Designing a nanobody against an MmcB-related protein

The target is the DNA repair protein MmcB-related protein from Alphaproteobacteria.

Target sequence: MGYAPLAEVTLPNGRRADLMALGRKGDIIIVEVKSGLEDFRIDRKWPDYAPYCDGFYFAVAPYFPEGILPDEPGLIVADAFGGAVIREAPVAPLAPARRKALTLAFARLGAMRAAGVKADTL

Starting nanobody, numbered sequentially along the chain: QVQLVESGGGLVQVGGSLRLSCVVSGSTFDLGLMGWYRQAPGKRREMVADITIGGSADYAGSVKGRFTISRDNAKKTSYLQMNNVKPEDTGVYYCRLKDFDEYWGQGTQVTVSS

Structure prediction before any mutation:
Amino acid sequence: MGYAPLAEVTLPNGRRADLMALGRKGDIIIVEVKSGLEDFRIDRKWPDYAPYCDGFYFAVAPYFPEGILPDEPGLIVADAFGGAVIREAPVAPLAPARRKALTLAFARLGAMRAAGVKADTL
Amino acid sequence: QVQLVESGGGLVQVGGSLRLSCVVSGSTFDLGLMGWYRQAPGKRREMVADITIGGSADYAGSVKGRFTISRDNAKKTSYLQMNNVKPEDTGVYYCRLKDFDEYWGQGTQVTVSS
């Protein structure tokens, strides 16, 4: 896939992204993992991730009932061996200044974790 | 550059209502967390309410049920509706925008009179 991931990233607005990933061309995606029906029943908070990515995905296990998900986000079906994109997220390109800020914050967080510093926040 | 301008402050009677507004100008950083803080004389600035771009709001316990925060993303504006105001609500109310950086307005005075 070519994406460099960070798990459990706290965004500037206080939301915690399950996965934030940076692509080789500078695109940024956020993935939120959903495991059960109650996880999606009243999930109206997913728009809060949009300012911090070019595309937003839900990731679900096989056999998850697809029809209860919002239609706009992307969809990944994943198991222990890997994932498949079922629906591509609409691309909402980050403004250039915003992309620069996010990329720097992502890189700093990644470097701190690689050095053994516990850090969660962009 | 980012600027935050509060308005709507003033004198209000106990039990009355007041609506504060905060307009953000100057950049796309208005996508961040919008909030209201207040500071009474001799006290530290405290959080009152904040709201995400998606509309998720949090409140200080002392104002929950009486104050409502909202935002109009197209107008880059946040609002604080203050109902059933009490003397302890008196203070300077500051608008805050938190994204990668933190920005504050100059403040607007709210005075609750008996």
């Amino acid at each position: 896939m070519g994406y460099a991931p960070l798990a459990e990233v706290t965004l500037p607005n206080g939301r915690r992204a399950d996965l934030m990933a940076l692509g080789r061309k500078g695109d940024i995606i956020i993935v939120e993992v959903k495991s059960g029906l109650e996880d999606f029943r009243i999930d109206r908070k997913w728009p809060d991730y949009a300012p911090y990515c070019d595309g937003f995905y839900f990731a679900v296990a096989p056999y998850f009932p697809e029809g209860i998900l919002p239609d706009e986000p992307g969809l990944i079906v994943a198991d222990a061996f890997g994932g498949a994109v079922i629906r591509e997220a609409p691309v909402a390109p980050l403004a250039p200044a915003r992309r620069k800020a996010l990329t720097l914050a992502f890189a700093r967080l990644g470097a701190m974790r690689a050095a053994g510093v516990k850090a969660d926040t962009l | 550059q980012v600027q935050l301008v509060e308005s709507g402050g003033g004198l209000v009677q106990v039990g009355g209502s007041l609506r504060l507004s905060c307009v953000v100008s100057g950049s796309t950083f208005d996508l961040g967390l919008m909030g209201w803080y207040r500071q009474a004389p001799g006290k530290r600035r405290e959080m009152v309410a904040d709201i995400t771009i998606g509309g998720s709001a949090d409140y200080a316990g002392s104002v929950k049920g009486r104050f409502t925060i909202s935002r109009d993303n197209a107008k880059k504006t946040s609002y604080l509706q203050m109902n059933n105001v009490k003397p302890e609500d008196t203070g300077v109310y500051y608008c805050r925008l938190k994204d990668f950086d933190e920005y504050w307005g100059q403040g607007t005075q709210v005075t609750v009179s008996s």

Every structure and outcome here comes from computation, not from measurement.

Does G32M+K98V reduce predicted binding to the target? Yes, drastically, so the starting design remains the parent, the best design so far. The nanobody's G32, in CDR1, only grazes target Y52, and its K98, in CDR3, only grazes target P12. The variant has no reliable modelled pose. Such faint contacts explain little, though either mutation might disturb the shape of its loop.

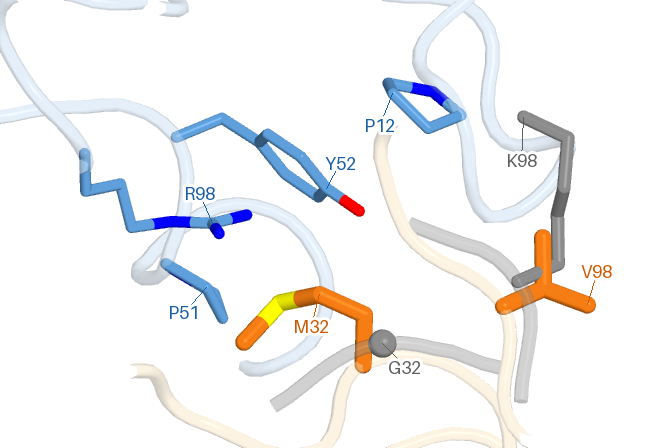
G32M+K98V near target P12, P51, Y52 and R98, with old side chains in gray, new ones in orange and target residues in blue. Throughout, dashed lines are the polar contacts of just the one model drawn; only those that persist from model to model count as bonds in the text.

How should L31M+F100G rank against the parent in predicted binding? Far below it. L31 rests against target P51 and R98, while F100 nestles among target P12, Y52, R98, A101 and L102. The variant cannot be placed with confidence. Glycine removes that whole aromatic ring, making it the likelier culprit, though both mutations arrive together.

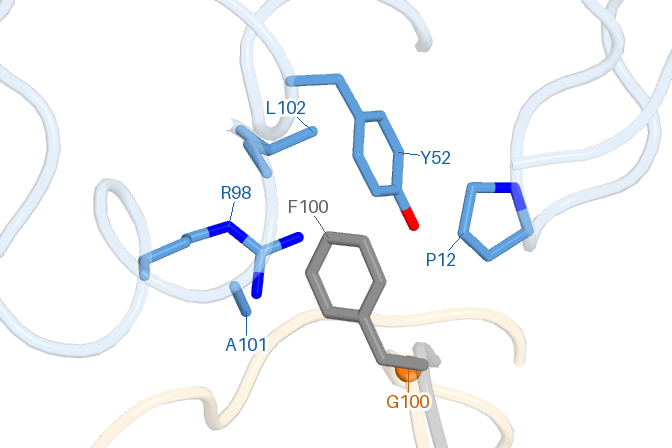
F100G laid onto the earlier design's pose, beside target P12, Y52, R98, A101 and L102.

Does modelled binding survive K98R+D99H intact? No, it weakens severely, leaving no dependable pose. In the parent, CDR3's D99 hydrogen bonds to target Y52 and forms a salt bridge with target R98. Arginine preserves the charge at nanobody position 98, but histidine gives up the negative charge at 99, which plausibly matters more.

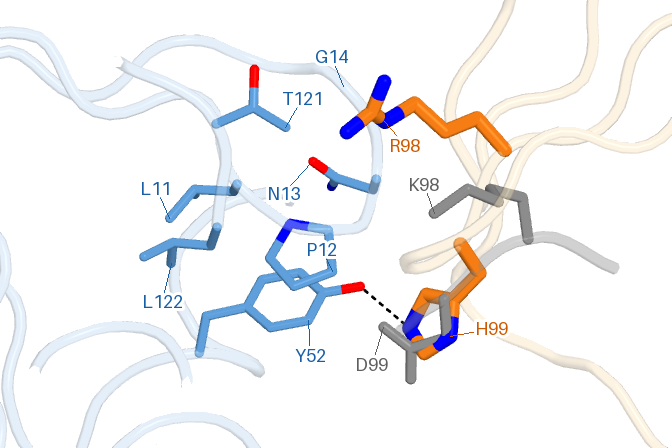
K98R+D99H with target P12, N13, Y52 and nearby residues.

Is L31Y+G54Y an improvement in predicted binding? No, it is about level, and the parent stays. Y31 keeps leucine's contacts with target P51 and R98. In CDR2, Y54 trades glycine's backbone hydrogen bond to target D48 for packing against P47, D48 and P51. The nanobody's S56 gains a hydrogen bond to D48, while its I53 loses contact with P51. There is room for both rings, and gains may simply offset losses.

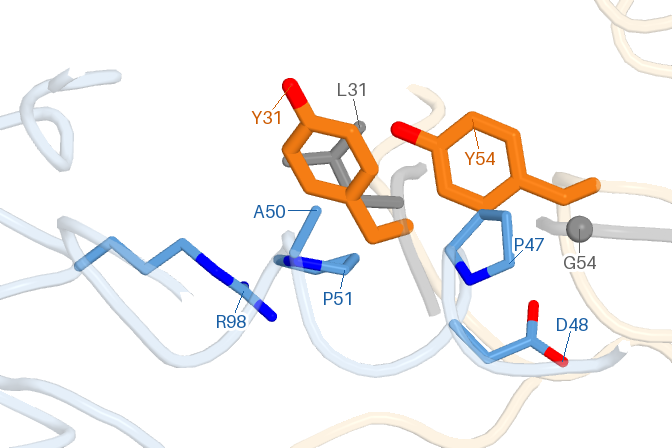
L31Y+G54Y with target P47, D48, P51 and R98.

Is the effect of G55S+D99T on predicted affinity positive, negative or null? Strongly negative, with no trustworthy pose. CDR2's G55 hardly reaches target D48, though glycine may help the loop turn. Threonine at 99 can hydrogen bond but cannot form a salt bridge with target R98, so suspicion again falls on losing the aspartate.

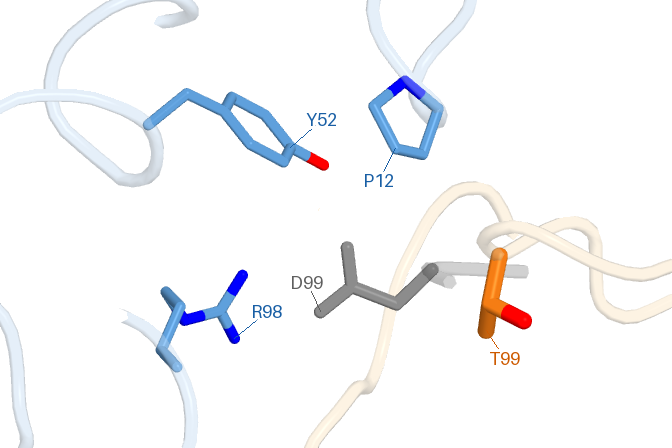
D99T with target P12, Y52 and R98.

Does S56N+D58E reduce predicted binding? No, it increases it, and this variant becomes the parent. S56 hydrogen bonds to target R15, whereas N56 hydrogen bonds to D48 and the backbone of R44, and leans on K45. An amide reaches farther than a hydroxyl and can both donate and accept hydrogen bonds, which seems to suit this polar patch. Neither acid at CDR2 position 58 makes a lasting contact here.

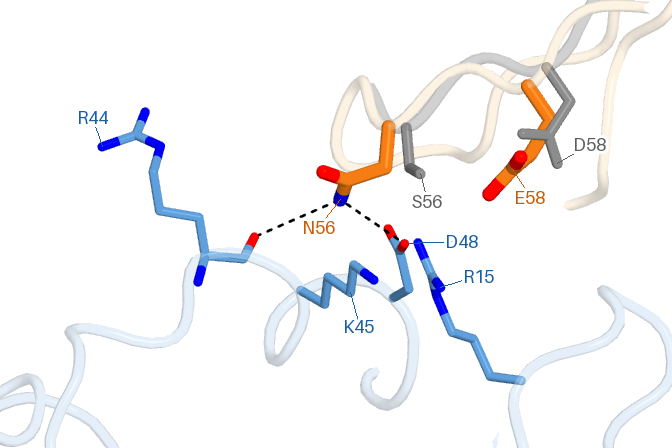
S56N+D58E with target R15, R44, K45 and D48.

Where does N56L+F100I rank against the new parent? Far below it in the prediction, with no convincing pose. Leucine cannot make the side-chain hydrogen bonds of N56, and isoleucine, though hydrophobic, lacks the flat face that F100 presents to the target. Either loss could be enough.

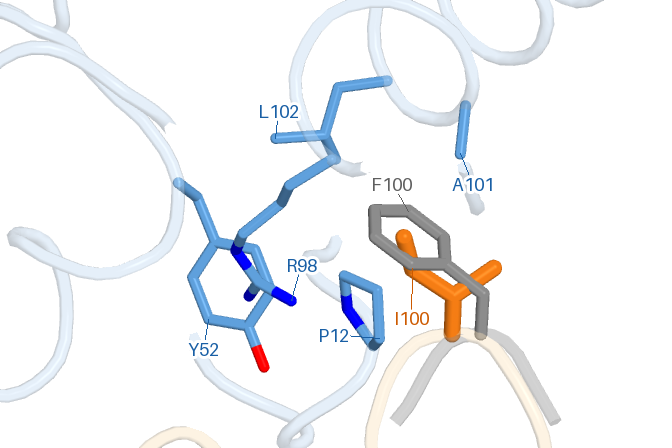
F100I with target P12, Y52, R98, A101 and L102.

Does predicted binding come through L31V+E58D intact? Yes, essentially unchanged, so the parent is kept. The shorter V31 still touches target P51 but no longer R98, and the nanobody's I53 slips off P51. Position 58 still has no steady partner. Since aspartate returns without evident cost, N56 probably supplies most of the earlier gain.

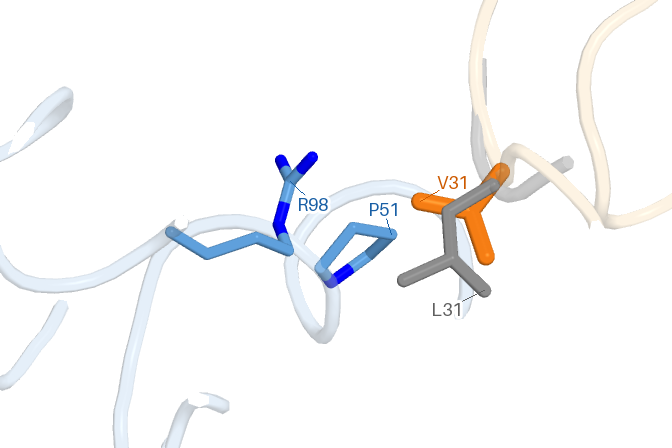
L31V with target P51 and R98.

Does L33M+T52V improve modelled binding? No, it is a large regression, and the pose becomes uncertain. CDR1's L33 lies against target N13, and CDR2's T52 both packs against and hydrogen bonds to target D48. Valine has threonine's shape without its hydroxyl, so it may leave that carboxylate short of a partner. Methionine's share in the loss is unknown.

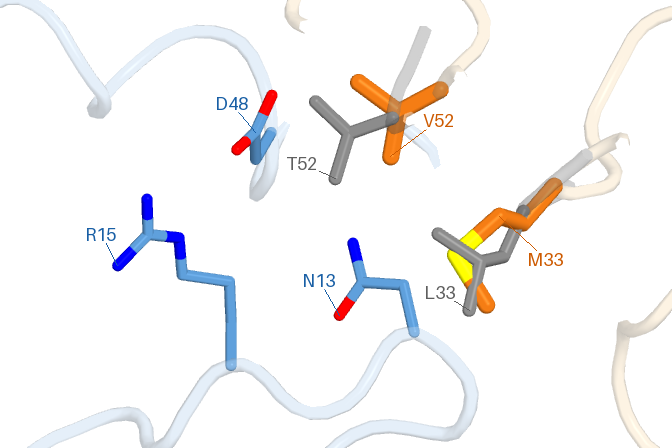
L33M+T52V with target N13, R15 and D48.

Is the predicted effect of L33N+G54L positive, negative or null? Sharply negative, and no credible pose emerges. Asparagine puts a polar group where L33 meets target N13, and leucine replaces the glycine whose backbone bonds to target D48. Position 54 has already accepted tyrosine, so bulk alone is a poor explanation. Losing the hydrophobic residue at 33 may matter more.

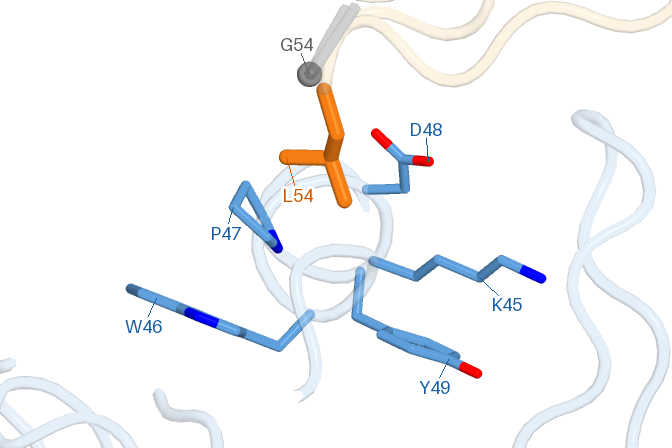
G54L laid onto the earlier design's pose, beside target K45, W46, P47, D48 and Y49.

Does L33I+T52S reduce predicted binding? Yes, it does. I33 still meets target N13, and S52 keeps the hydrogen bond to target D48 but loses the packing against it. This suggests that threonine's methyl group contributes along with its hydroxyl, although isoleucine's different branching could also cost something.

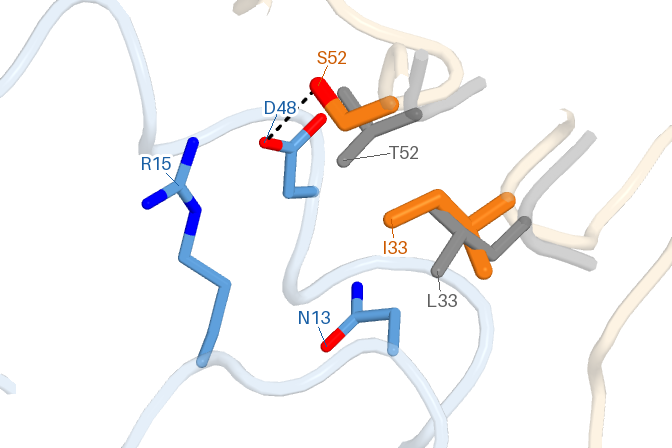
L33I+T52S with target N13, R15 and D48.

How does N56D+K98Y compare with the parent in predicted binding? It falls far below, without a well-defined pose. Aspartate at 56 would put a negative charge beside target D48, where asparagine donates a hydrogen bond, so repulsion is plausible. Tyrosine also replaces the nanobody's K98, whose glancing contact with target P12 offers little explanation.

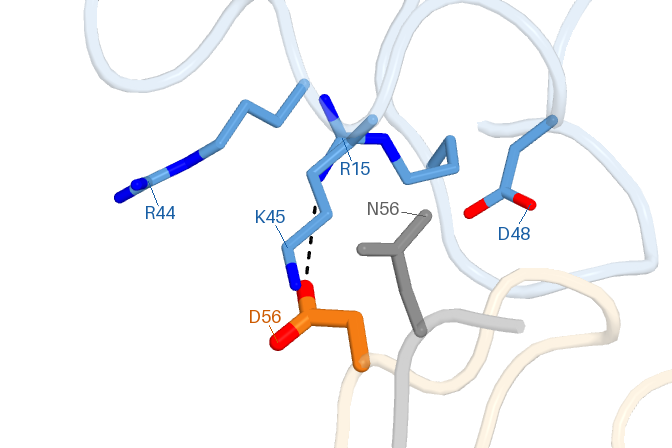
N56D with target R15, R44, K45 and D48.

Does modelled binding survive T28V+L31R intact? No, it weakens. CDR1 position 28 makes no sustained contact before or after. R31 packs against target P51 and R98 as leucine does, but brings its positive charge close to that of R98, and the nanobody's F100 loses its packing on target Y52. Either effect may contribute in this parent.

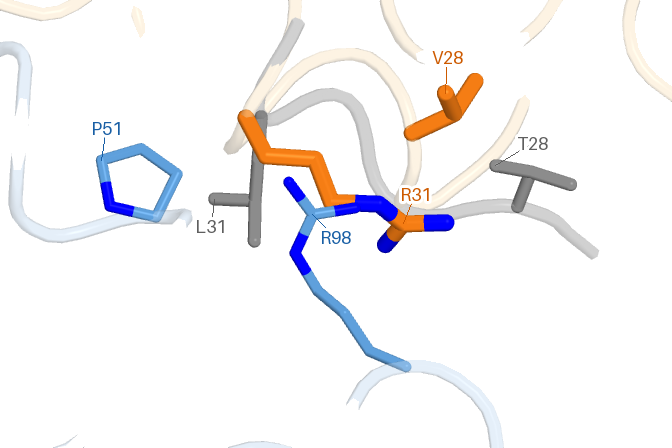
T28V+L31R with target P51 and R98.

Does F29D+G54A represent an improvement in predicted binding? Yes, and it becomes the parent. CDR1's F29 has no stable contact with the target, whereas D29 forms a salt bridge with R98. A54 exchanges the backbone hydrogen bond to target D48 for packing against P47. Elsewhere, F100 regains contact with target R98 and I53 eases away from P51. The new charge pair is an attractive explanation, but neither mutation is tested alone.

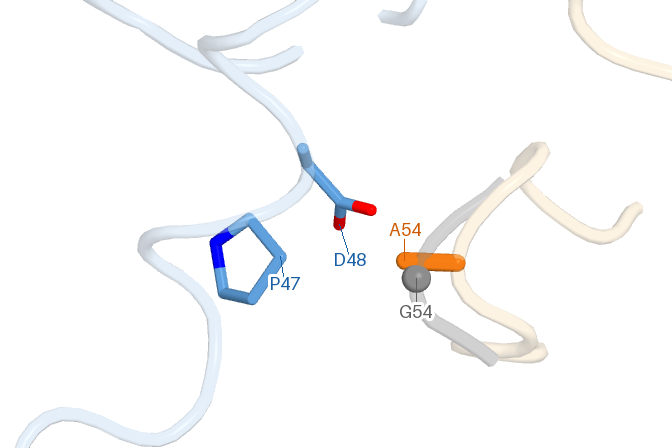
G54A with target P47 and D48.

Is the effect of N56T+E58Q on computed affinity positive, negative or null? Negative. In this parent, N56 hydrogen bonds to and packs against target D48. T56 keeps the bond but packs against K45 instead. E58 brushes target K45, while neutral Q58 makes no persistent contact. A poorer fit at 56, or lost attraction to the lysine, could account for the drop.

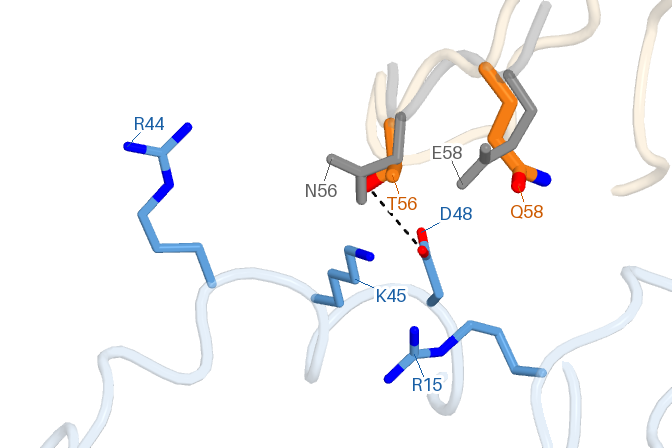
N56T+E58Q with target R15, R44, K45 and D48.

Does D99A+F100V reduce predicted binding? Yes, greatly, and the model finds no secure pose. Alanine can make neither the hydrogen bond to target Y52 nor the salt bridge to target R98, and valine offers far less surface than phenylalanine. Both main CDR3 contacts are undermined at once.

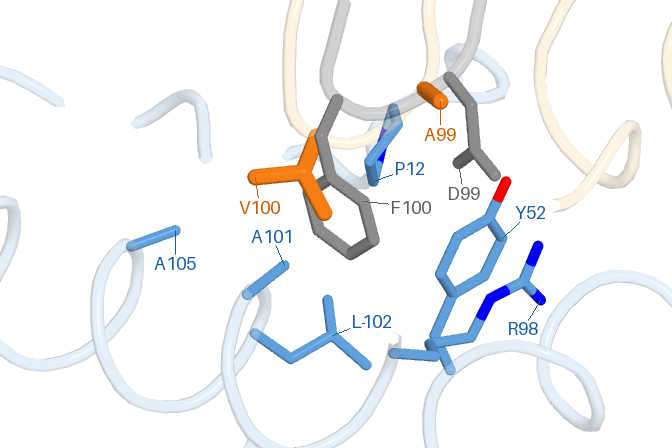
D99A+F100V with target P12, Y52, R98, A101, L102 and A105.

How should D29E+F100Y rank against the parent? Far below it in predicted binding, conservative as both mutations look. E29 keeps the charge but loses the salt bridge to target R98. Y100 still packs against target P12, Y52, A101 and L102, but not R98, and a new backbone hydrogen bond from A54 to target D48 does not compensate. The length of the acid, the added hydroxyl, or both seem to spoil the fit around R98.

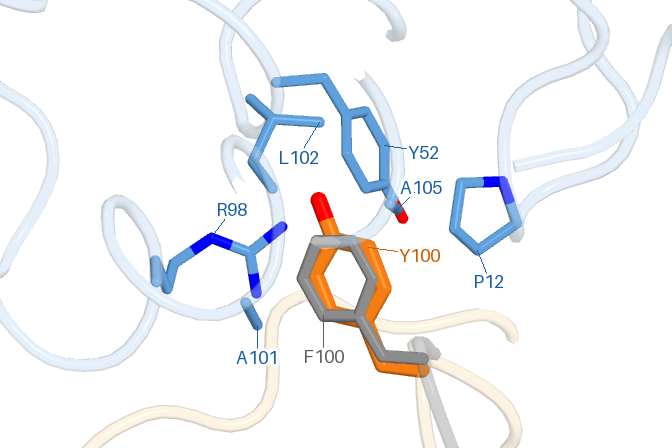
F100Y with target P12, Y52, R98, A101, L102 and A105.

Does predicted binding survive D29G+T52G intact? No, it weakens dramatically. G29 gives up the salt bridge to target R98, and G52 only skims R15 and D48 where threonine held D48. New hydrogen bonds link the I53 backbone to target D48, N56 to the target's R44 backbone, and K98 to its P12 backbone. These apparently cannot replace the two lost side chains.

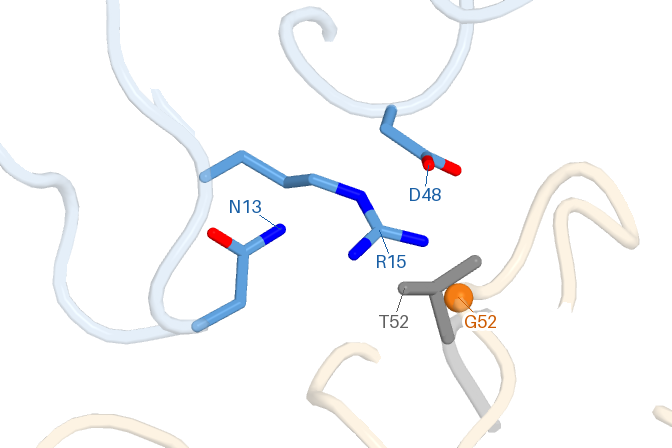
T52G with target N13, R15 and D48.

Is L31K+I53V an improvement in predicted binding? Yes, and both mutations are carried forward. K31 packs against target P51 and R98 just as leucine does, and V53, like isoleucine, scarcely touches P51, so the contacts do not explain the gain. It does warn against blaming charge alone for the L31R result. Lysine is more flexible than arginine, and D29 may now offset the positive charge nearby.

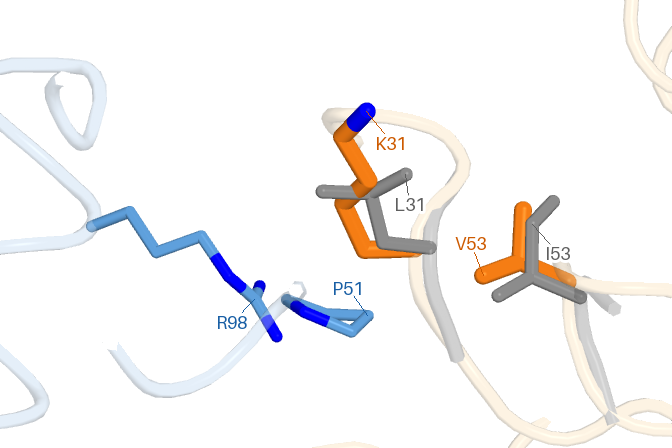
L31K+I53V with target P51 and R98.

This variant, F29D+L31K+I53V+G54A+S56N+D58E relative to the start, is the best overall. Its predicted binding is far better than the starting design's, and its interface is modelled with confidence.

Final sequence: QVQLVESGGGLVQVGGSLRLSCVVSGSTDDKGLMGWYRQAPGKRREMVADITVAGNAEYAGSVKGRFTISRDNAKKTSYLQMNNVKPEDTGVYYCRLKDFDEYWGQGTQVTVSS

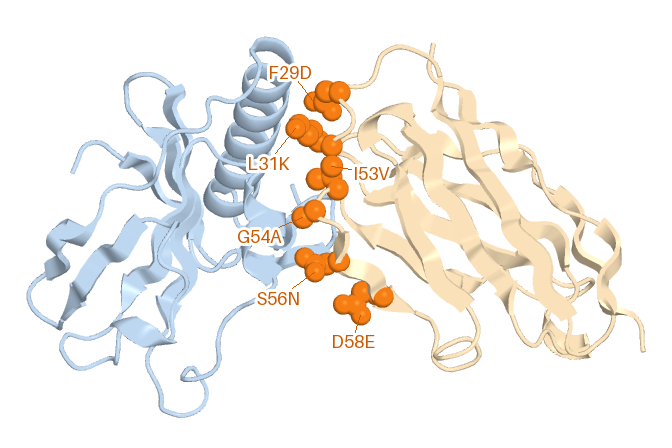
The whole final complex, with the target in pale blue, the nanobody in pale orange and side chains that differ from the start as orange spheres.

So what does this target want from a binder? The predictions favor phenylalanine at 100, set between the target's loop residues P12 and Y52 and its helical R98, A101, L102 and A105. They favor aspartates at 29 and 99, both pairing with target R98, with D99 also bonding to Y52. Around target D48 they favor neutral hydrogen bond donors that also pack, namely T52 and N56. The nanobody's L33 covers target N13, and E58 forms salt bridges with R15 and K45 in the final model. Positions 31 and 54 are more permissive, with lysine against target P51 and R98 and alanine against P47 in the best design.

The predictions argue against replacing F100, removing the charge at 99, lengthening or removing the acid at 29, trimming T52 or taking its hydroxyl, and putting an acid or a hydrophobic residue at 56. Every variant that alters the nanobody's L33 or K98 also fares worse. Because all mutations come in pairs, these remain inferences about individual positions.